# Side-chain replacements in a minibinder against holo-[acyl-carrier-protein] synthase

## The starting design

The starting design was an 87-residue minibinder lying against a β-sheet of holo-[acyl-carrier-protein] synthase from Eubacteriales. All structures and outcomes described here were computed, not measured in a laboratory.

Target sequence: MRILSGTDIVDISRIDRSITRTGDAFINRCFTKSEQEYCDSLKGSRRMESYAARFAAKEAAGKALGTGIVNDGVSLTDIEVVRNEGSAPELVLHGRAREIAEDLHIVSISVSLSHDGGFAVAFCTMLAETP

Starting binder sequence: MSEEEFERARRLAEELSRRLGVPIRVERLPGDRGLRIEIDLLGERIPIDGPGAAVDLEVPDEATARQAMLVLRVVAENLARFRRALS

A model of the two together, with the target as the first chain:
Amino acid sequence: MRILSGTDIVDISRIDRSITRTGDAFINRCFTKSEQEYCDSLKGSRRMESYAARFAAKEAAGKALGTGIVNDGVSLTDIEVVRNEGSAPELVLHGRAREIAEDLHIVSISVSLSHDGGFAVAFCTMLAETP
Amino acid sequence: MSEEEFERARRLAEELSRRLGVPIRVERLPGDRGLRIEIDLLGERIPIDGPGAAVDLEVPDEATARQAMLVLRVVAENLARFRRALS
């Protein structure tokens, strides 16, 4: 067994400005429809905090996989944060991100998100089986 | 990150390490790039080559003690859940 990990910290106001100025193009490029529905259901500052945390989670997962987001053909929507009411957030990998995870023999993924003081943070841990 | 901010992060890492029973260390990255957090999750459960997981944190130029503390808390929460899943 091997552990892979990644972390990222994001300025929430930067994400807010990207969404405000670029609108649907930025949102659709970075977030799945399910993620948008979840974030848009939140009230007040929690909406942008949730978007920023998910952006950080995608970056953290990319680092854990040993790739940079967009650098190796990994789309930000390939790394999806799923959250059911009352449960911890989870990552679901699609497309190129899923292919990389399969090649690395990833069998478990854990993600944690939080925010404070205008920043959002994500930490991602992955368990890889050795062949 | 200032020396004072780094020392706060290191002390928090020591506190979280004791509370969680997981070795956690922090080291400065070169320049003002932030800190490295080193964590040993698998020393007792799964034999692996070398010590546990390392986390490289790149913090924006405006890194503060609050940001470093937030990262360490998120890391500790994740590790607590991850350790539980490995049992």

The binder's second helix made most of the contacts, running from Arg66, in a salt bridge with target Asp116, to Phe82, against target Ile3, Thr125 and Leu127. Binder loops and the third strand touched target Met1, Ile3, Thr7 and Phe123. Each round altered the reference, meaning the best design so far, and all replacements were in the binder.

## Round 1: L41V/L42Y/I46V/Q67Y

L41V/L42Y/I46V/Q67Y gave a large predicted loss, with no reliable placement of the binder. Loop residues Leu41 and Ile46 had touched target Ile3 and Met1, respectively, and helical Gln67 had met target Ile9 and Phe119. Shortened loop side chains or a bulky tyrosine could each have disturbed the fit.

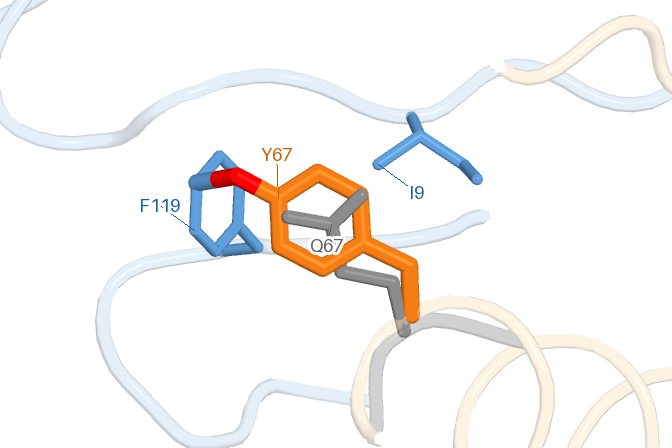
Q67Y near target Ile9 and Phe119, with the old side chain gray, the new one orange and target residues blue. These views use one predicted model apiece and draw its polar contacts as dashes; the text goes by what most predictions agree on, which may be fewer bonds.

## Round 2: L70K/R81Y

L70K/R81Y left predicted affinity about the same. Leu70 had rested on target His115, Asp116 and Val121, while Arg81 had hydrogen-bonded to target Ser112 and the Val111 backbone. The binder adopted a different pose in which neither new residue made consistent contact, so the tie said little about the original arrangement. The reference stayed.

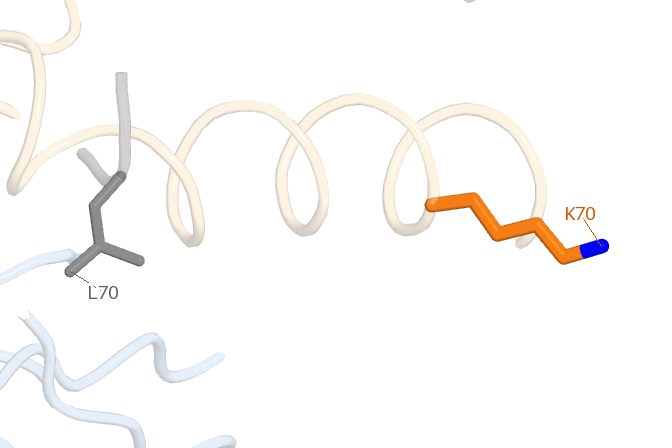
L70K, with the old binder laid onto the new pose and no target residue close enough to draw.

## Round 3: A53P

A53P was disfavored by the calculation. Ala53, in a loop, had touched target Ile3, and the variant could not be placed with confidence. Proline restricts the backbone and removes its amide hydrogen, which may have distorted this loop.

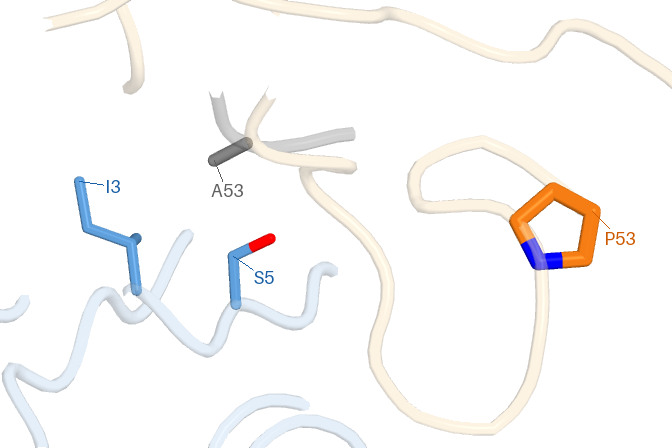
A53P near target Ile3 and Ser5, overlaid on the earlier pose.

## Round 4: I39N/N78V/R81F/F82Y

The predicted effect of I39N/N78V/R81F/F82Y was strongly negative, and the pose became uncertain. Asn78 had hydrogen-bonded to target Ser110, Ser112 and Thr125, with Arg81 also bonding to Ser112. Valine and phenylalanine side chains cannot form such bonds, a plausible cause, although the other replacements may have contributed.

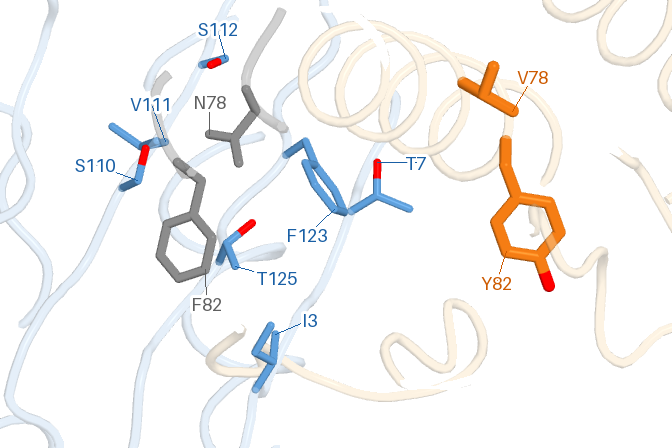
N78V and F82Y near target Ile3, Ser110, Ser112 and Thr125, overlaid on the earlier pose.

## Round 5: D56S

With D56S, predicted affinity fell sharply. Asp56, on the third strand, had no persistent target contact, yet the variant lacked a dependable pose. The contacts did not explain this result.

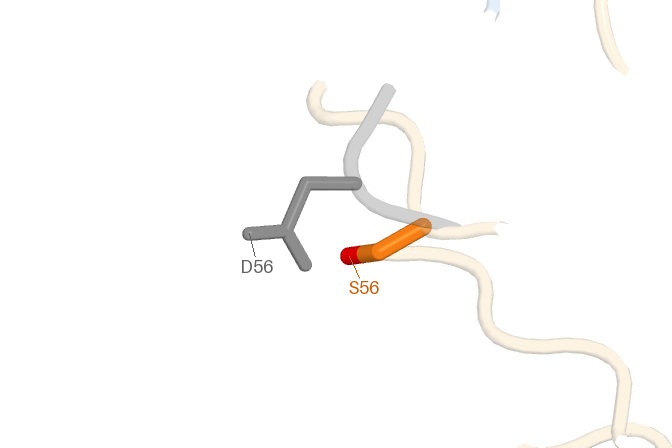
D56S overlaid on the earlier pose, with no target residue close enough to draw.

## Round 6: I24V/F82M

I24V/F82M was predicted to diminish binding and left the placement unclear. Ile24, on the first strand, had no steady contact, whereas Phe82 had covered target Ile3, Thr125 and Leu127. Both replacements preserved hydrophobic character, and their effects could not be separated.

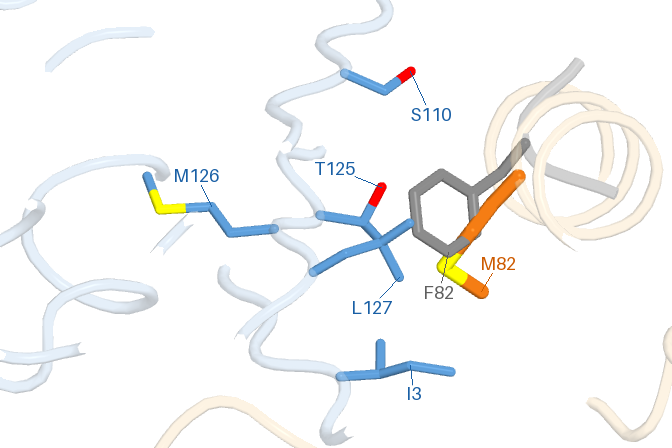
F82M near target Ile3, Thr125 and Leu127.

## Round 7: N78S

N78S alone produced a large predicted loss, and no trustworthy pose emerged. The Asn78 amide had both hydrogen-bonded to the target's hydroxyl groups and lain against target Phe123. Serine is polar too, but was probably too short to bridge target Ser110, Ser112 and Thr125.

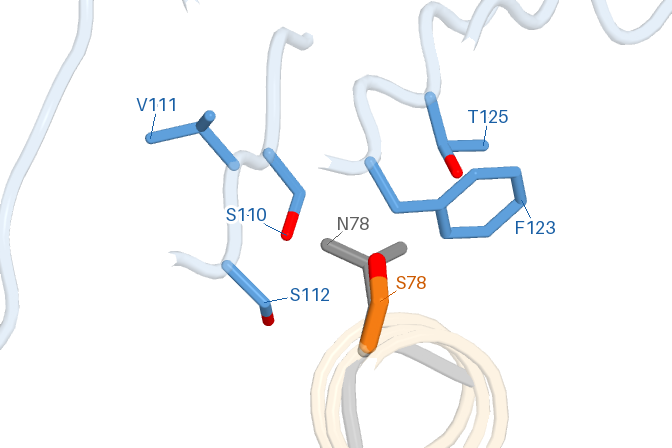
N78S near target Ser110, Ser112, Phe123 and Thr125.

## Round 8: P60Y/R66E/L70A/V74A

The calculation disfavored P60Y/R66E/L70A/V74A and could not settle on a pose. R66E reversed the charge facing target Asp116, while the alanines shortened Leu70 and Val74, which had both covered target Val121. Repulsion and lost packing were plausible causes, though neither was isolated from the loop replacement P60Y.

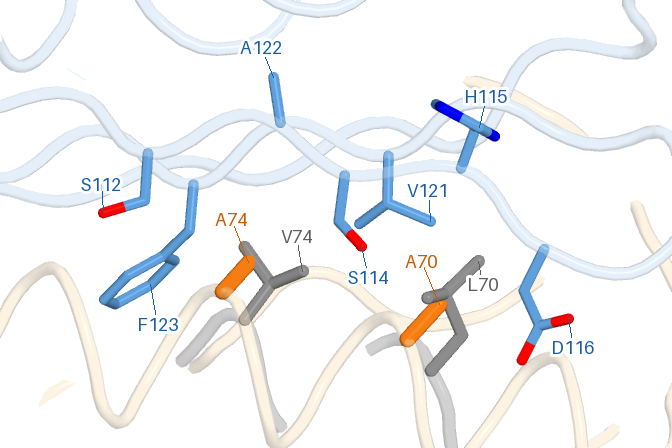
V74A and L70A near target Ser112, Ser114, Asp116 and Val121.

## Round 9: V74H/N78H

V74H/N78H brought a predicted loss, with the binder's position unresolved. Val74 had fitted against target Ser112, Ser114 and Val121, one helical turn from Asn78. Histidine can form hydrogen bonds, but the rings may have been too bulky for this flat stretch of sheet.

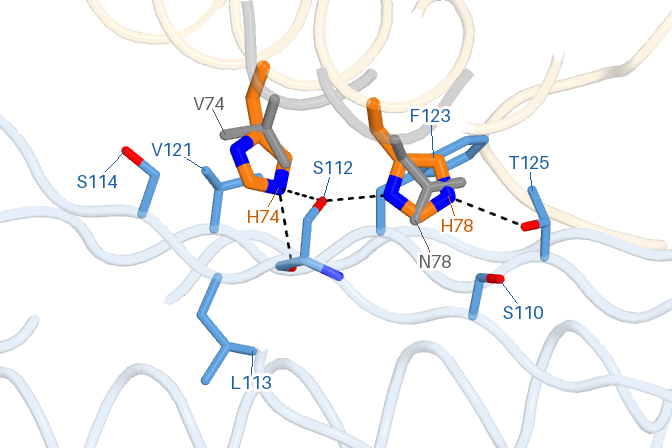
N78H and V74H near target Ser110, Ser112, Ser114 and Val121.

## Round 10: Q67N/N78S

Predicted affinity dropped steeply with Q67N/N78S, and the pose was unreliable. Q67N shortened the side chain that had reached target Ile9 and Phe119. Because N78S alone had already given a large predicted loss, the effect of Q67N remained unknown.

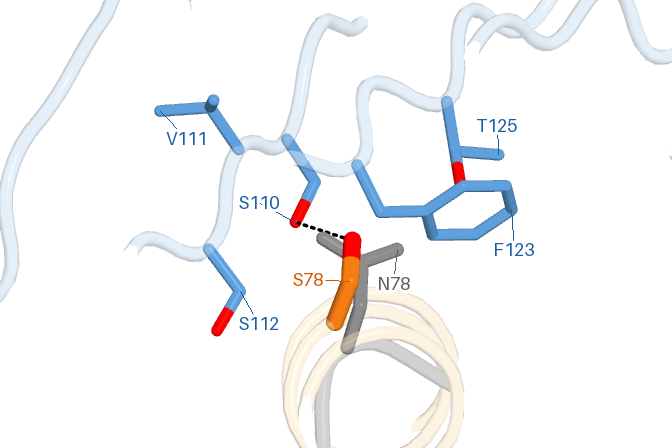
N78S near target Ser110, Ser112 and Thr125.

## Round 11: N78R

N78R had a negative predicted effect, though a smaller one than N78S. No convincing pose was found. Arginine is a good hydrogen-bond donor, but its length and charge probably suited the target's hydroxyl cluster less well than a compact, neutral amide.

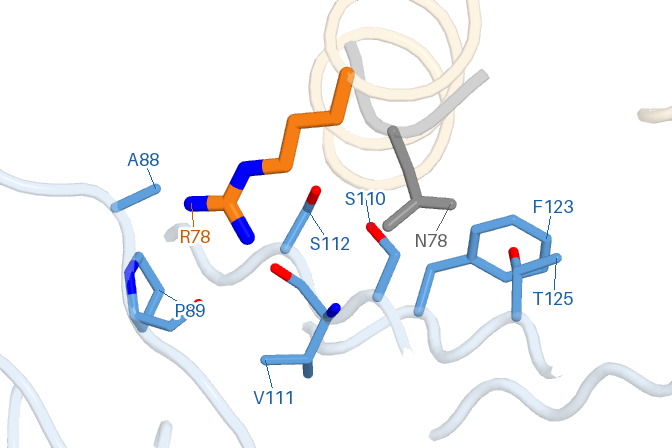
N78R near target Ser110, Ser112 and Thr125, overlaid on the earlier pose.

## Round 12: I46Y/V55N

I46Y/V55N was essentially neutral in the calculation and was not kept. In the loop, Tyr46 touched target Met1 as isoleucine had. On the third strand, Asn55 gave up valine's contact with target Phe123, suggesting that this contact was dispensable, unless the tyrosine compensated.

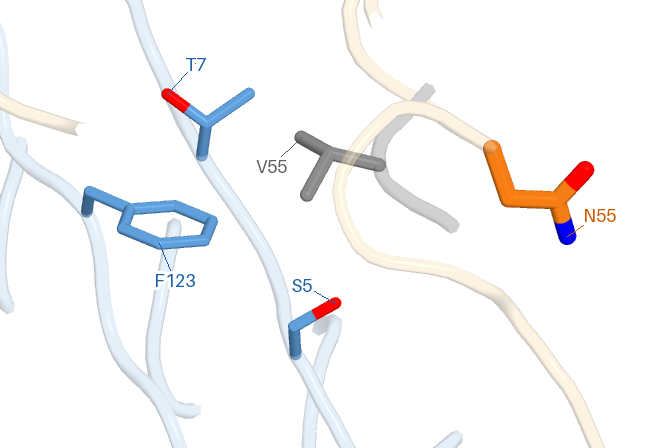
V55N near target Ser5, Thr7 and Phe123.

## Round 13: D40E/V71F

D40E/V71F yielded a predicted gain and became the reference. Loop position 40 had no steady contact before or after, whereas helical position 71 moved from target Val121 to Thr7 as the pose shifted. Binder Pro47 gained a backbone hydrogen bond to target Ser5, and binder Asp49 met target Thr7 and formed a salt bridge with target Lys63.

Binder Val55, Gln67 and Val74 lost contact with target Phe123, Ile9 and Ser114, respectively. The larger ring may have reseated the binder so that its loop engaged the target strand, although V71F was never tested alone.

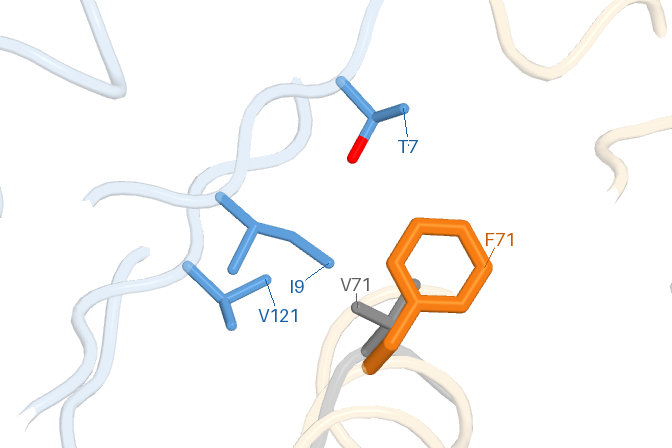
V71F near target Thr7, Ile9 and Val121.

## Round 14: I39V

I39V was favored by the calculation and carried forward. Neither isoleucine nor valine at this second-strand position consistently touched the target. The contacts offered no explanation, though a change in the binder's internal packing was possible.

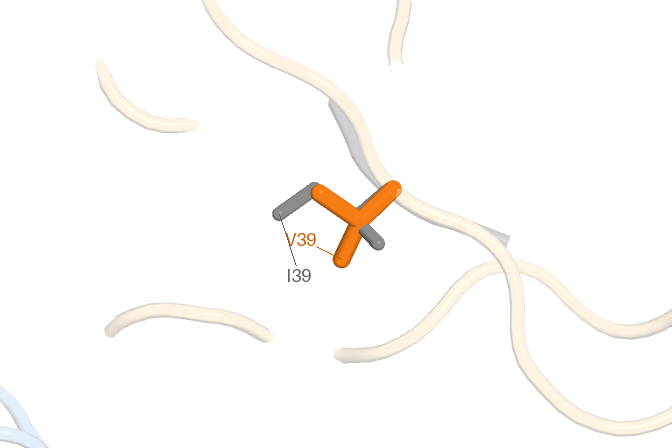
I39V, with no target residue close enough to draw.

## Round 15: L70F/F71Y

L70F/F71Y was predicted to diminish binding greatly. Phe70 retained leucine's contacts with target Ser114, His115, Asp116 and Val121, and Tyr71 lay against target Thr7 and Ile9, as Phe71 did in the current reference. Only binder Val74 lost a contact, with target Ser112. Extra bulk or a poorly accommodated hydroxyl might have mattered, but the contacts hardly accounted for so large a drop.

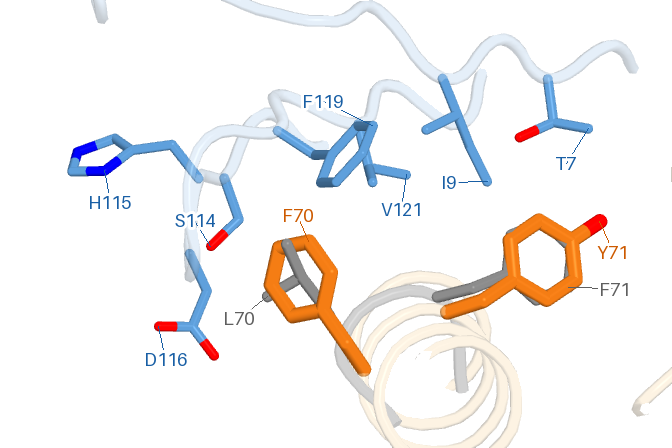
L70F and F71Y near target Thr7, Ile9, His115 and Val121.

## Round 16: N78I

N78I led to a large predicted loss and an undetermined pose. Isoleucine is close to asparagine in size but cannot hydrogen-bond through its side chain. Target Ser110, Ser112 and Thr125 would presumably have been covered without a polar partner.

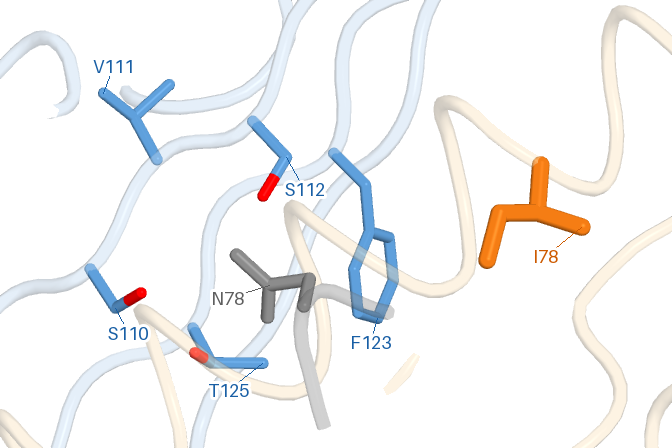
N78I near target Ser110, Ser112 and Thr125, overlaid on the earlier pose.

## Round 17: G50P/F82A

G50P/F82A was strongly disfavored by the calculation, which gave no secure placement. Loop residue Gly50 had formed a backbone hydrogen bond with target Ser5, and Phe82 had spread over target Ile3, Ser110, Thr125, Met126 and Leu127. Proline could have disrupted the backbone pairing, and alanine could have left that largely nonpolar patch uncovered.

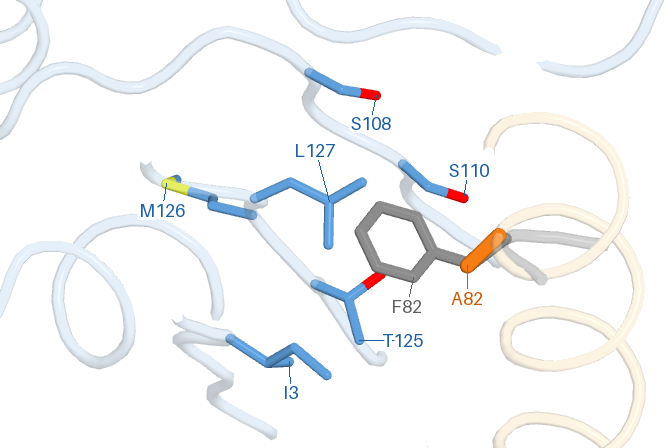
F82A near target Ile3, Thr125, Met126 and Leu127.

## Round 18: Q67T/N78L

Q67T/N78L had a strongly negative predicted effect, leaving the pose in doubt. Gln67 again touched target Ile9 and Phe119 in this reference, and threonine may have been too short to do so. Leucine removed the Asn78 amide, consistent with the N78I result, but neither replacement was isolated.

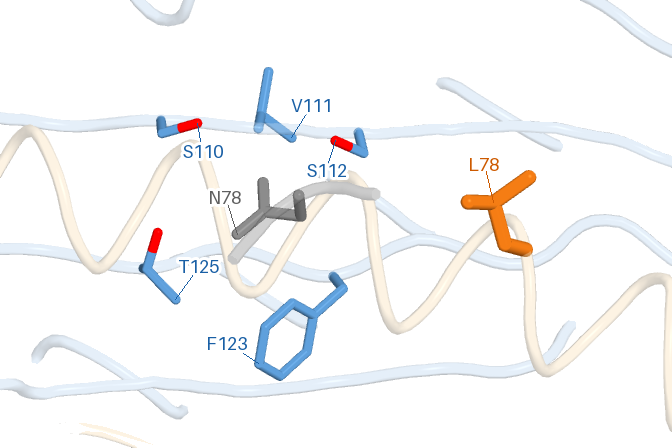
N78L near target Ser110, Ser112 and Thr125, overlaid on the earlier pose.

## Round 19: A9I/G52N/L72M/F82M

Predicted affinity rose markedly with A9I/G52N/L72M/F82M, which became the reference. Binder positions 9 (first helix), 52 (loop) and 72 (second helix) had no stable target contacts before or after. Met82 kept target Thr125 and Leu127 but released Ile3, Ser110 and Met126, and binder Ile46 also left target Ile3.

The reduced contacts did not explain the gain. F82M had accompanied a predicted loss in round 6, so its effect may have depended on context, or the other replacements may have been responsible.

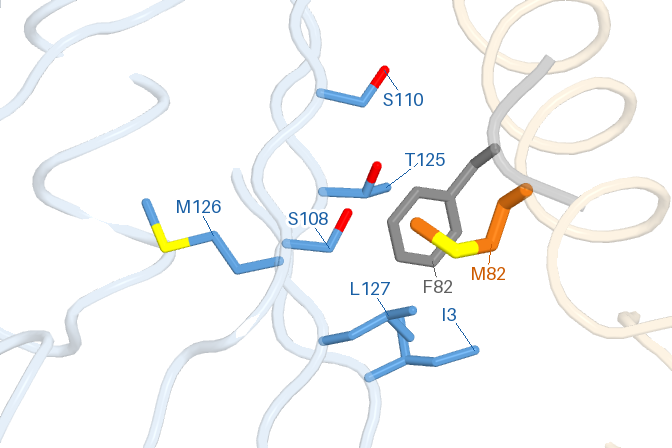
F82M near target Ile3, Ser110, Thr125 and Leu127.

## The final design

The best design was that of round 19, carrying A9I/I39V/D40E/G52N/V71F/L72M/F82M. Its interface was modelled with confidence, and its predicted binding was far better than that of the start.

Final binder sequence: MSEEEFERIRRLAEELSRRLGVPIRVERLPGDRGLRIEVELLGERIPIDGPNAAVDLEVPDEATARQAMLFMRVVAENLARMRRALS

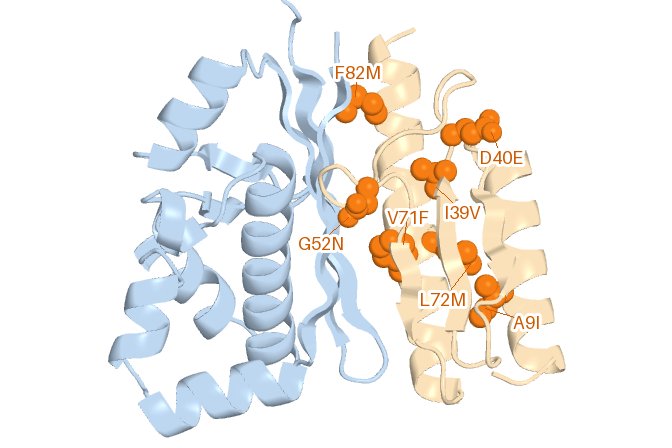
The final complex, with the target pale blue, the binder pale orange and side chains differing from the start as orange spheres.

## What the predictions favored at this target

The clearest preference was for a compact, neutral amide at binder position 78, facing target Ser110, Ser112 and Thr125, with binder Arg81 also bonding to the serines. Serine, arginine and isoleucine at 78 each lowered predicted affinity on their own.

Around this polar center, the favored designs placed nonpolar side chains along the sheet: Leu70 and Val74 on target Val121, Phe71 on target Thr7, Val75 and Leu79 on target Phe123, and Met82 and Leu86 on target Leu127. Binder Gln67 met target Ile9 and Phe119, and binder Arg66 paired with target Asp116. The binder loop from Pro47 to Gly50 offered backbone hydrogen bonds to target Ser5 and an acidic Asp49 to target Lys63.

The predictions argued against proline at binder position 53 and serine at 56. Less certainly, because they came in combinations, they disfavored proline at 50, an acid at 66, alanine at 70, 74 or 82, and Phe70 together with Tyr71. Positions without target contacts also mattered, as the predicted gain from I39V showed.